# Minibinder swaps against a bacterial AraC effector-binding domain

A tryptophan on a β-strand was the landmark of this site on a bacterial AraC effector-binding domain-containing protein. Nearby lay a strand available for backbone pairing and a helix bearing aspartates and a second tryptophan. Nothing was tested at the bench, so all structures and outcomes here are model predictions.

Target: MVGLATRTTNAAESSPSTAKIPLLWGRFTNEHWSERLEEVGAFGPTIAVYSAYESDVSGRYQLLVGRQVRDSRPVSPPLQIVSAAHGSYLAFRCSGPLPQAVIDGWGDVWAYFARDSAPARAYTFDFEVYPDRGSVEIWVAVREQPAD

Starting 68-residue minibinder: QNDLDPYLYRIPEGAFPNDPAVRDEGRLVSRLTPEERAELRRRFLDKVAERDPELAEALERRLERAEQ

In silico complex, binder last:
């Protein structure tokens, strides 16, 4: 994955005055990074990648907005790279107008993992896949065993 | 009403969610009912509030905004 990245918390994202993710998406859109990333071999849909978790839902994490690349290669600022996303994932499909659909979708993710029978979140990588304008898929990394 | 059915996938090293080999191997797992959804959202927020009540309020506001 190659794209634009920022580091934030869910607390910061809950207020317009501190939120960083809307600014990242705005930059991605306004500077035409979806097309410009093709120059470095990017393909497929826009994907948002959550990575570098310090802890759980309450900690800091990185968000990268970008596209997939086949081969790892050096990139120049402002671009960053995320690799090594292997593991088991639960994918949640959400539809409706954005960003409301993805925000509500994360609420469903959090509810799902509040069940006693749910697997533990791994807090390694999570994804938002944007296959078109009216939908998003939220991919959440899980440990392969039920929470022990 | 909503599609709350999560699918289980395995992502091999070097792959990402949109790779056809990953997506072709998905398995449906059990879903949330709408009634469970509301209760479990509250349970999640209560767990967050035990350690960080300010964060729990912030997340609740964000979810409420998404619903209009």
């Amino acid at each position: 994955m190659v794209g634009l990245a920022t580091r934030t918390t869910n607390a910061a994202e809950s207020s317009p005055s501190t939120a960083k993710i809307p600014l990242l998406w705005g930059r991605f859109t306004n500077e035409h990074w979806s097309e410009r990333l093709e120059e470095v071999g990017a393909f497929g849909p826009t994907i948002a990648v959550y990575s570098a978790y310090e802890s759980d839902v309450s900690g800091r994490y990185q968000l990268l907005v970008g596209r997939q690349v086949r081969d790892s290669r050096p990139v120049s600022p402002p671009l960053q790279i995320v690799s090594a996303a292997h593991g088991s994932y639960l994918a949640f499909r959400c539809s409706g107008p954005l960003p409301q659909a993805v925000i509500d979708g994360w609420g469903d993710v959090w509810a799902y993992f509040a069940r006693d029978s749910a697997p533990a979140r791994a807090y390694t990588f999570d994804f938002e896949v944007y296959p078109d304008r009216g939908s998003v898929e939220i991919w959440v990394a899980v440990r392969e065993q039920p929470a022990d | 009403q909503n599609d709350l059915d999560p699918y289980l996938y395995r992502i091999p090293e070097g792959a990402f969610p949109n790779d056809p080999a990953v997506r072709d191997e998905g398995r449906l797992v059990s879903r949330l009912t709408p009634e469970e959804r509301a209760e479990l959202r509250r349970r999640f927020l209560d767990k967050v509030a035990e350690r960080d009540p300010e964060l729990a309020e912030a997340l609740e506001r964000r979810l409420e905004r998404a619903e209009q």

The binder's first strand paired with the target's G87–A91 strand, and its Y9, I11, P17 and V22 gathered around the landmark, W139. Its second and third helices lay against the target helix spanning Q100–A114.

## F16Y + P17I

F16Y + P17I outperformed the starting design in silico and became the running best. Both sat in the loop after the binder's first strand. Y16 kept the target's Q68, traded its other neighbours for F43 and R70, and hydrogen-bonded to the R70 backbone. I17 retained proline's contacts with the target's F127, V129 and W139 and added Q68. Either the new hydroxyl or the branched hydrophobic side chain may have helped.

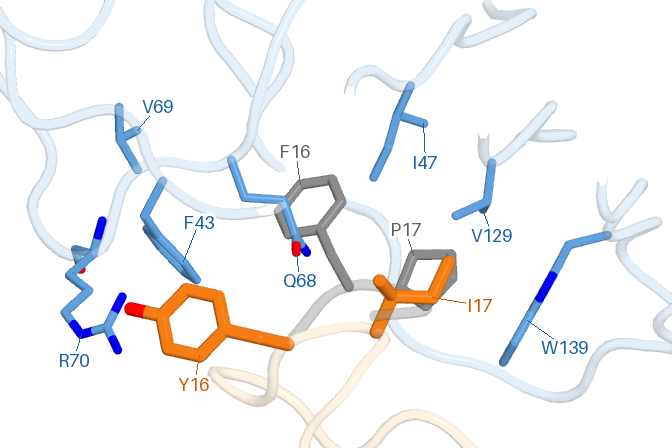
F16Y + P17I is shown near target F43, Q68, R70 and W139, with old side chains gray, new ones orange and target residues blue. In every panel, a dashed line is a polar contact in that particular model; some don't hold up in repeat predictions, and the text doesn't count them.

## P6D + L8G

P6D + L8G scored far below the running best, and no reliable pose emerged. In the binder's first strand, P6 had rested on the target's F92 and Y112, and L8 on its L90. Aspartate plausibly suited that aromatic patch poorly, though its effect could not be separated from the glycine's.

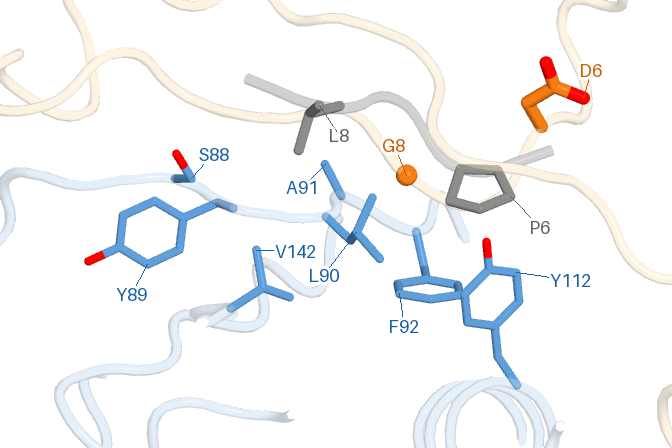
P6D + L8G is overlaid on the earlier pose, beside target L90, F92 and Y112.

## L32F + L63H

L32F + L63H was far inferior by the score. On the binder's second strand, leucine had touched the target's A111, Y112 and R115, whereas F32 reached only Y112. In the third helix, H63 lost the target's W110 and merely grazed I103 and G107. Both rings apparently fitted less well than leucine.

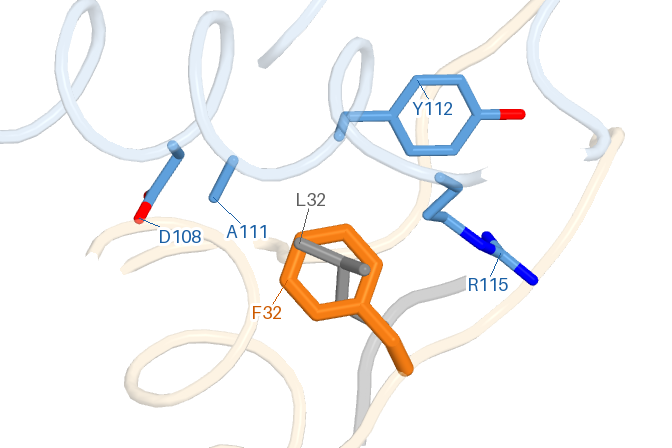
L32F is shown with target A111, Y112 and R115.

## Y7D + L55V

Y7D + L55V underperformed badly in silico and could not be placed with confidence. The binder's Y7 had paired backbone to backbone with the target's A91, while L55, in the third helix, had lain against target N10, A11 and S58. Aspartate is a poor strand former and valine is shorter than leucine, so either could have been responsible.

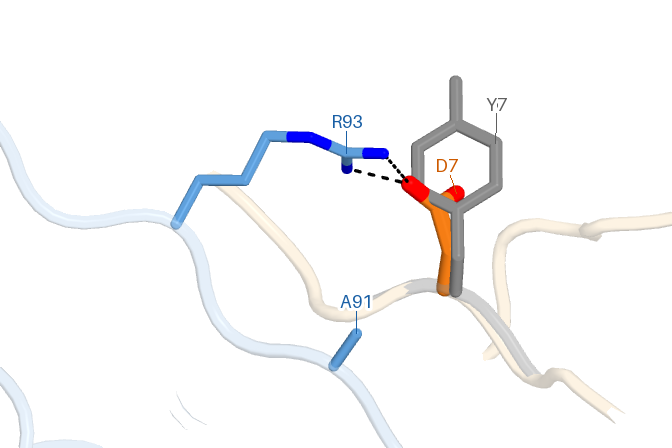
Y7D is shown with target A91 and R93.

## L4Y + I11L

With L4Y + I11L, both in the first strand, the binder was predicted to bind more weakly. Y4 touched the target's D108, as leucine had. L11 preserved the backbone bond to target G87 and the contact with Y89, but lost H86 and W139. Isoleucine's branching probably suited this spot better.

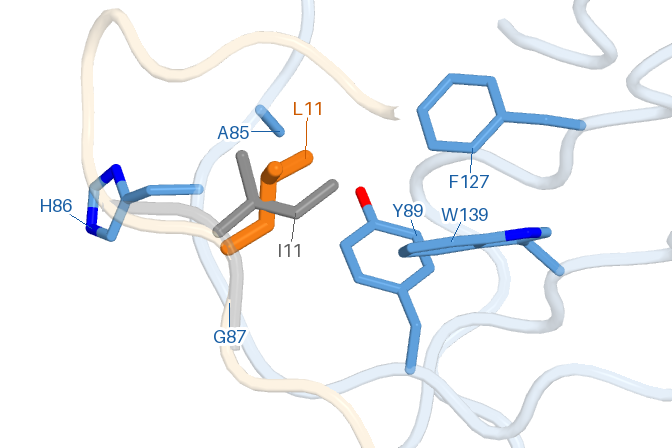
I11L is shown among target H86, G87, Y89 and W139.

## R37Y + R62K

R37Y + R62K scored below the running best. In the binder's second helix, Y37 lay against the target's D108 and A111 but gave up arginine's salt bridges to D104 and D108. K62, in the third helix, stayed on target I103 and gained a hydrogen bond to the target's E13 backbone. Losing the charge opposite the aspartates was the likelier cost.

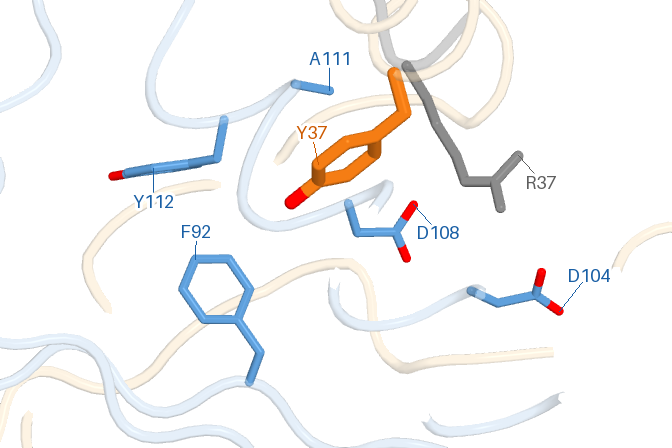
R37Y is shown with target D104, D108 and A111.

## L32M + R41V

The L32M + R41V variant underperformed in silico. M32 kept the target's A111 and Y112 and exchanged R115 for D108. The binder's R41, in the second helix, had formed salt bridges with target D104 and D108 and a hydrogen bond to the D104 backbone. Short, uncharged valine only brushed G107 and A111, which may explain the decline.

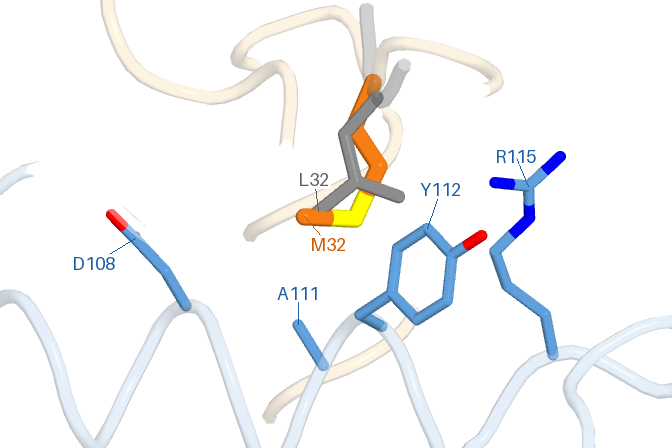
L32M is shown with target D108, A111, Y112 and R115.

## L8G + Y16P + F44Y + R51E

L8G + Y16P + F44Y + R51E was far inferior by the score, with no dependable pose. Besides removing the side chain on target L90, it took away the binder's Y16 ring and its bond to target R70. In the second helix, it added a hydroxyl where F44 had met the target's V57 and W110, and a negative charge near target D56. No single swap could be blamed.

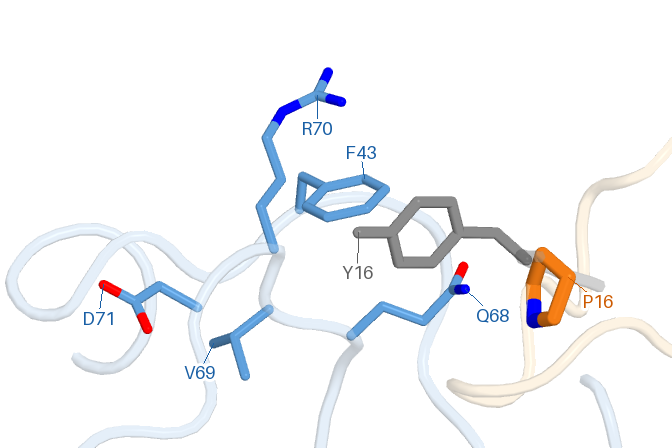
Y16P is shown with target F43, Q68 and R70.

## R23V + L32N

R23V + L32N was predicted to bind much more weakly, and its placement was uncertain. R23, in the binder's first helix, had paired with the target's E137 and leaned on W139, despite lying near the like-charged R93. Valine could not form that salt bridge, and polar asparagine was probably a poor substitute for leucine against target A111 and Y112.

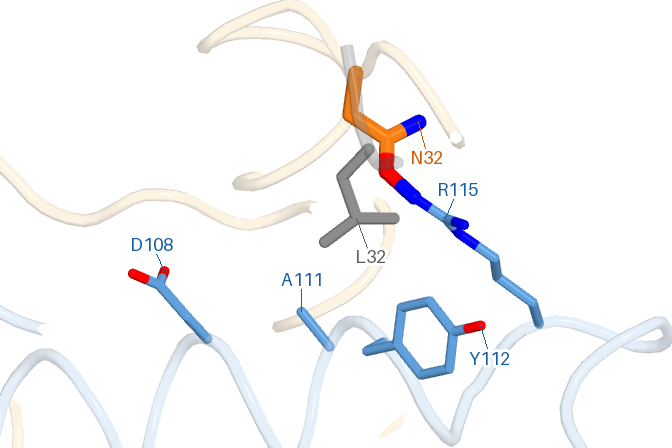
L32N is shown with target A111, Y112 and R115.

## R23V + A58D

R23V + A58D also scored far below the running best. V23 made no lasting contact with the target, and the binder's V22 slipped off W139. D58, in the third helix, settled against target S14, which alanine had only skimmed. Two large drops with R23V suggested that arginine mattered, although the swap was never tried alone.

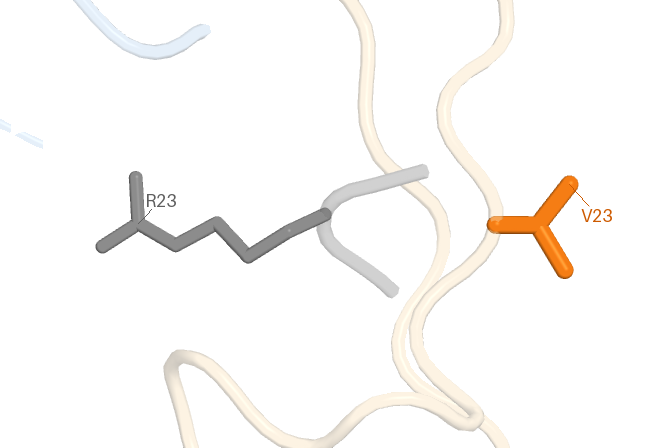
R23V is shown with the old binder overlaid on the new pose and no target residue near enough to draw.

## Y7W + F44H + L59Q + E67M

Y7W + F44H + L59Q + E67M was inferior by the score, and the pose moved. W7 kept the backbone pairing with target A91 and touched R93, while M67, near the binder's end, reached target L98. H44 and Q59 both lost the target's W110, and the binder's R37 lost its salt bridges. Polar side chains may have loosened the helices' hold on that tryptophan.

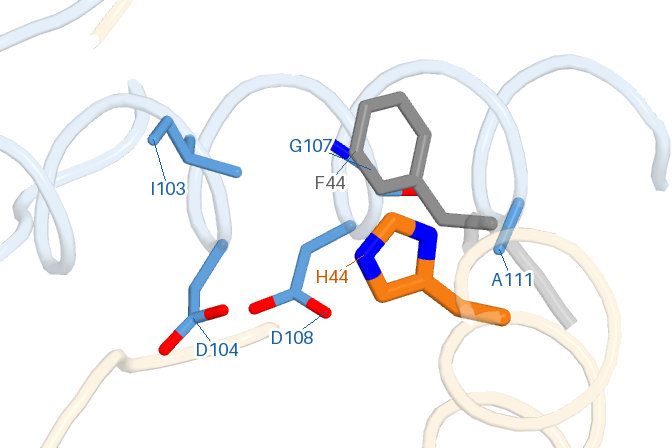
F44H is shown near target G107 and A111, with the old binder overlaid on the new pose.

## I17T + R37K

I17T + R37K underperformed by a wide margin in silico. T17 still met the target's F127, V129 and W139 but lost Q68. K37 kept the salt bridge to target D108 but not to D104. A more polar residue on the hydrophobic patch and a shorter basic one could both have hurt, but these modest contact changes did not explain so large a fall.

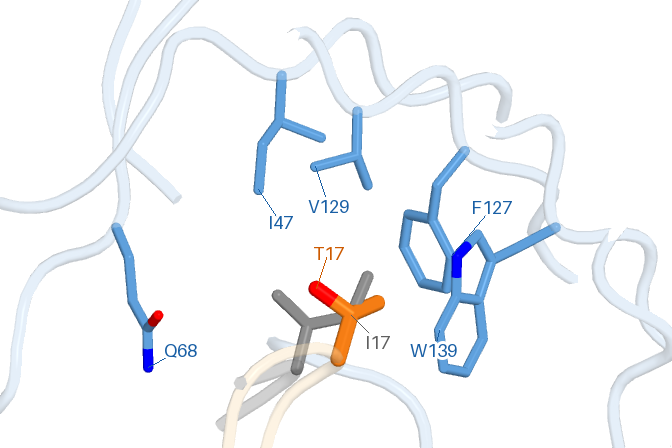
I17T is shown with target Q68, F127, V129 and W139.

## P6I + L8G + N18D + S30A

P6I + L8G + N18D + S30A was predicted to bind more tightly and became the running best. I6 held the target's F92 and Y112 and added L90, which G8 now scarcely touched. D18 in the loop and A30 in the second strand made firmer contact with target P45 and Y112, respectively. Isoleucine may have taken over the coverage of L90, but no swap was isolated. L8G, present in two earlier large drops, was evidently tolerable in this company.

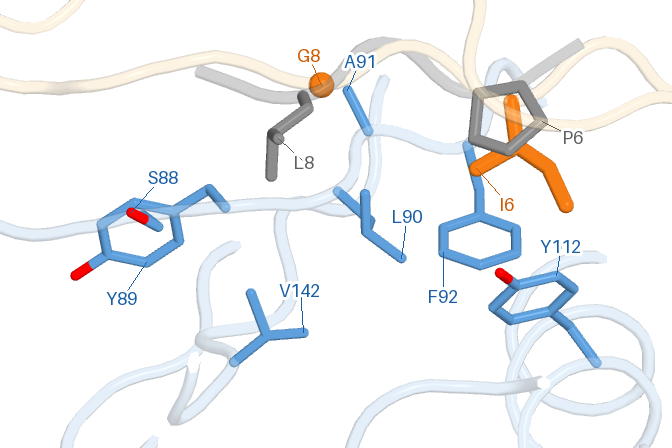
P6I + L8G is shown with target L90, F92 and Y112.

## L32I + E67V

L32I + E67V scored about level with the running best and was not kept. I32 stayed on the target's Y112 but lost R115. V67 removed a negative charge near target D104 without making a stable contact. Elsewhere, the binder's R41 lost its bonds to D104, while its R10 and E36 gained salt bridges to target E144 and R115, so the changes may have cancelled.

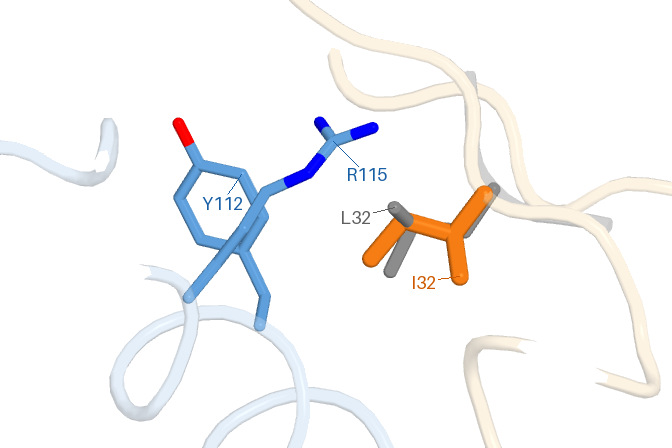
L32I is shown with target Y112 and R115.

## P12Y + E67A

P12Y + E67A was superior by the score and became the running best. Like proline, the loop residue Y12 only grazed the target's H86. A67 had no persistent contact but removed the like charge near target D104, and the binder's R10 gained a salt bridge to E144. Reduced repulsion may have helped, but variants with methionine or valine at 67 had not improved, so the cause remained unclear.

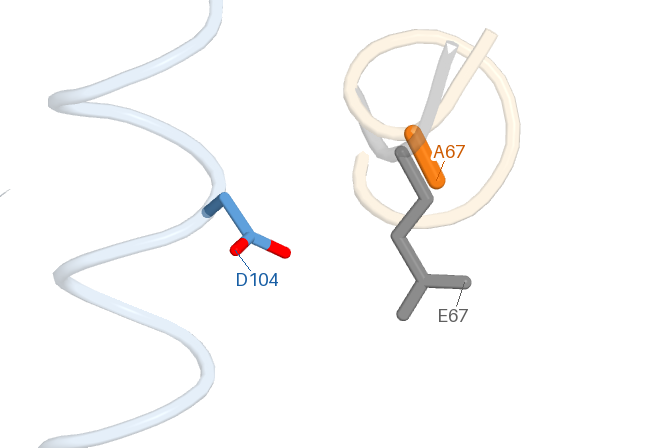
E67A is shown with target D104.

## Y9N + I11R + Y12W + R41Q

Y9N + I11R + Y12W + R41Q scored far below the running best and yielded no trustworthy pose. The binder's Y9 and I11 had both paired with the target strand and packed against W139, so polar replacements probably disrupted that anchor. Glutamine also removed R41's charge opposite target D104 and D108, while position 12 had had little contact to lose.

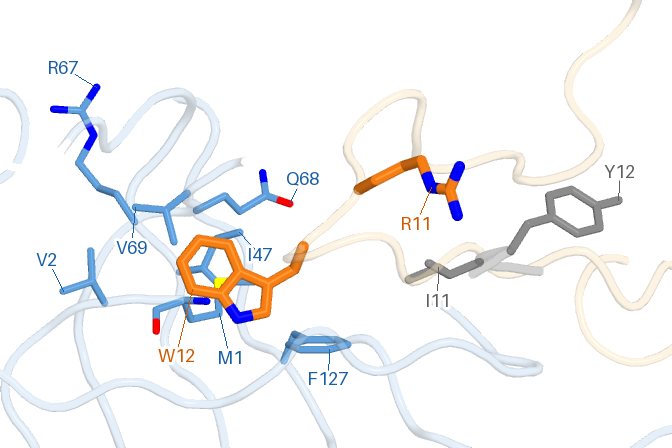
I11R + Y12W is overlaid on the earlier pose, near target I47, Q68 and F127.

## The resulting design

The best design carried P6I + L8G + P12Y + F16Y + P17I + N18D + S30A + E67A. It scored far above the start, with a confidently predicted interface.

Final sequence: QNDLDIYGYRIYEGAYIDDPAVRDEGRLVARLTPEERAELRRRFLDKVAERDPELAEALERRLERAAQ

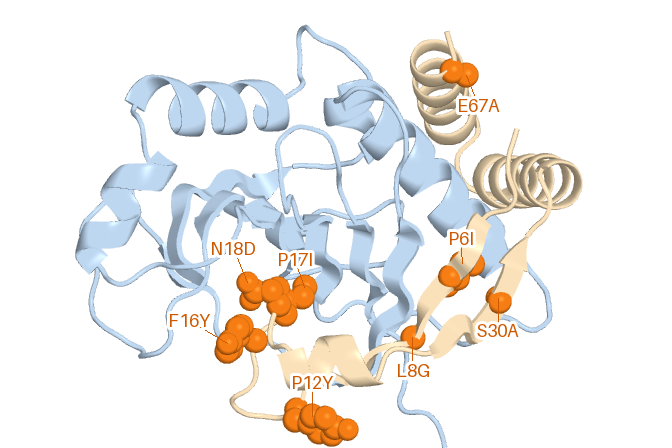
The final complex is shown with the target pale blue, the binder pale orange and side chains that differ from the start as orange spheres.

## What the target wanted

The predictions favored a binder strand paired to target G87, Y89 and A91 through positions 11, 9 and 7. They favored hydrophobic cover for target W139 from Y9, I11, I17 and V22, with the binder's R23 reaching E137 and its Y16 against F43 and R70. Aliphatic side chains at binder positions 6 and 32 suited the target's L90, F92 and Y112 patch.

Along the target helix, the predictions favored arginines at binder positions 37 and 41 opposite D104 and D108, with F44, L59 and L63 against W110. They disfavored removing those arginines or R23, placing aspartate at 6 or 7, and putting polar side chains against either tryptophan. Because every variant combined swaps, these preferences remained inferences.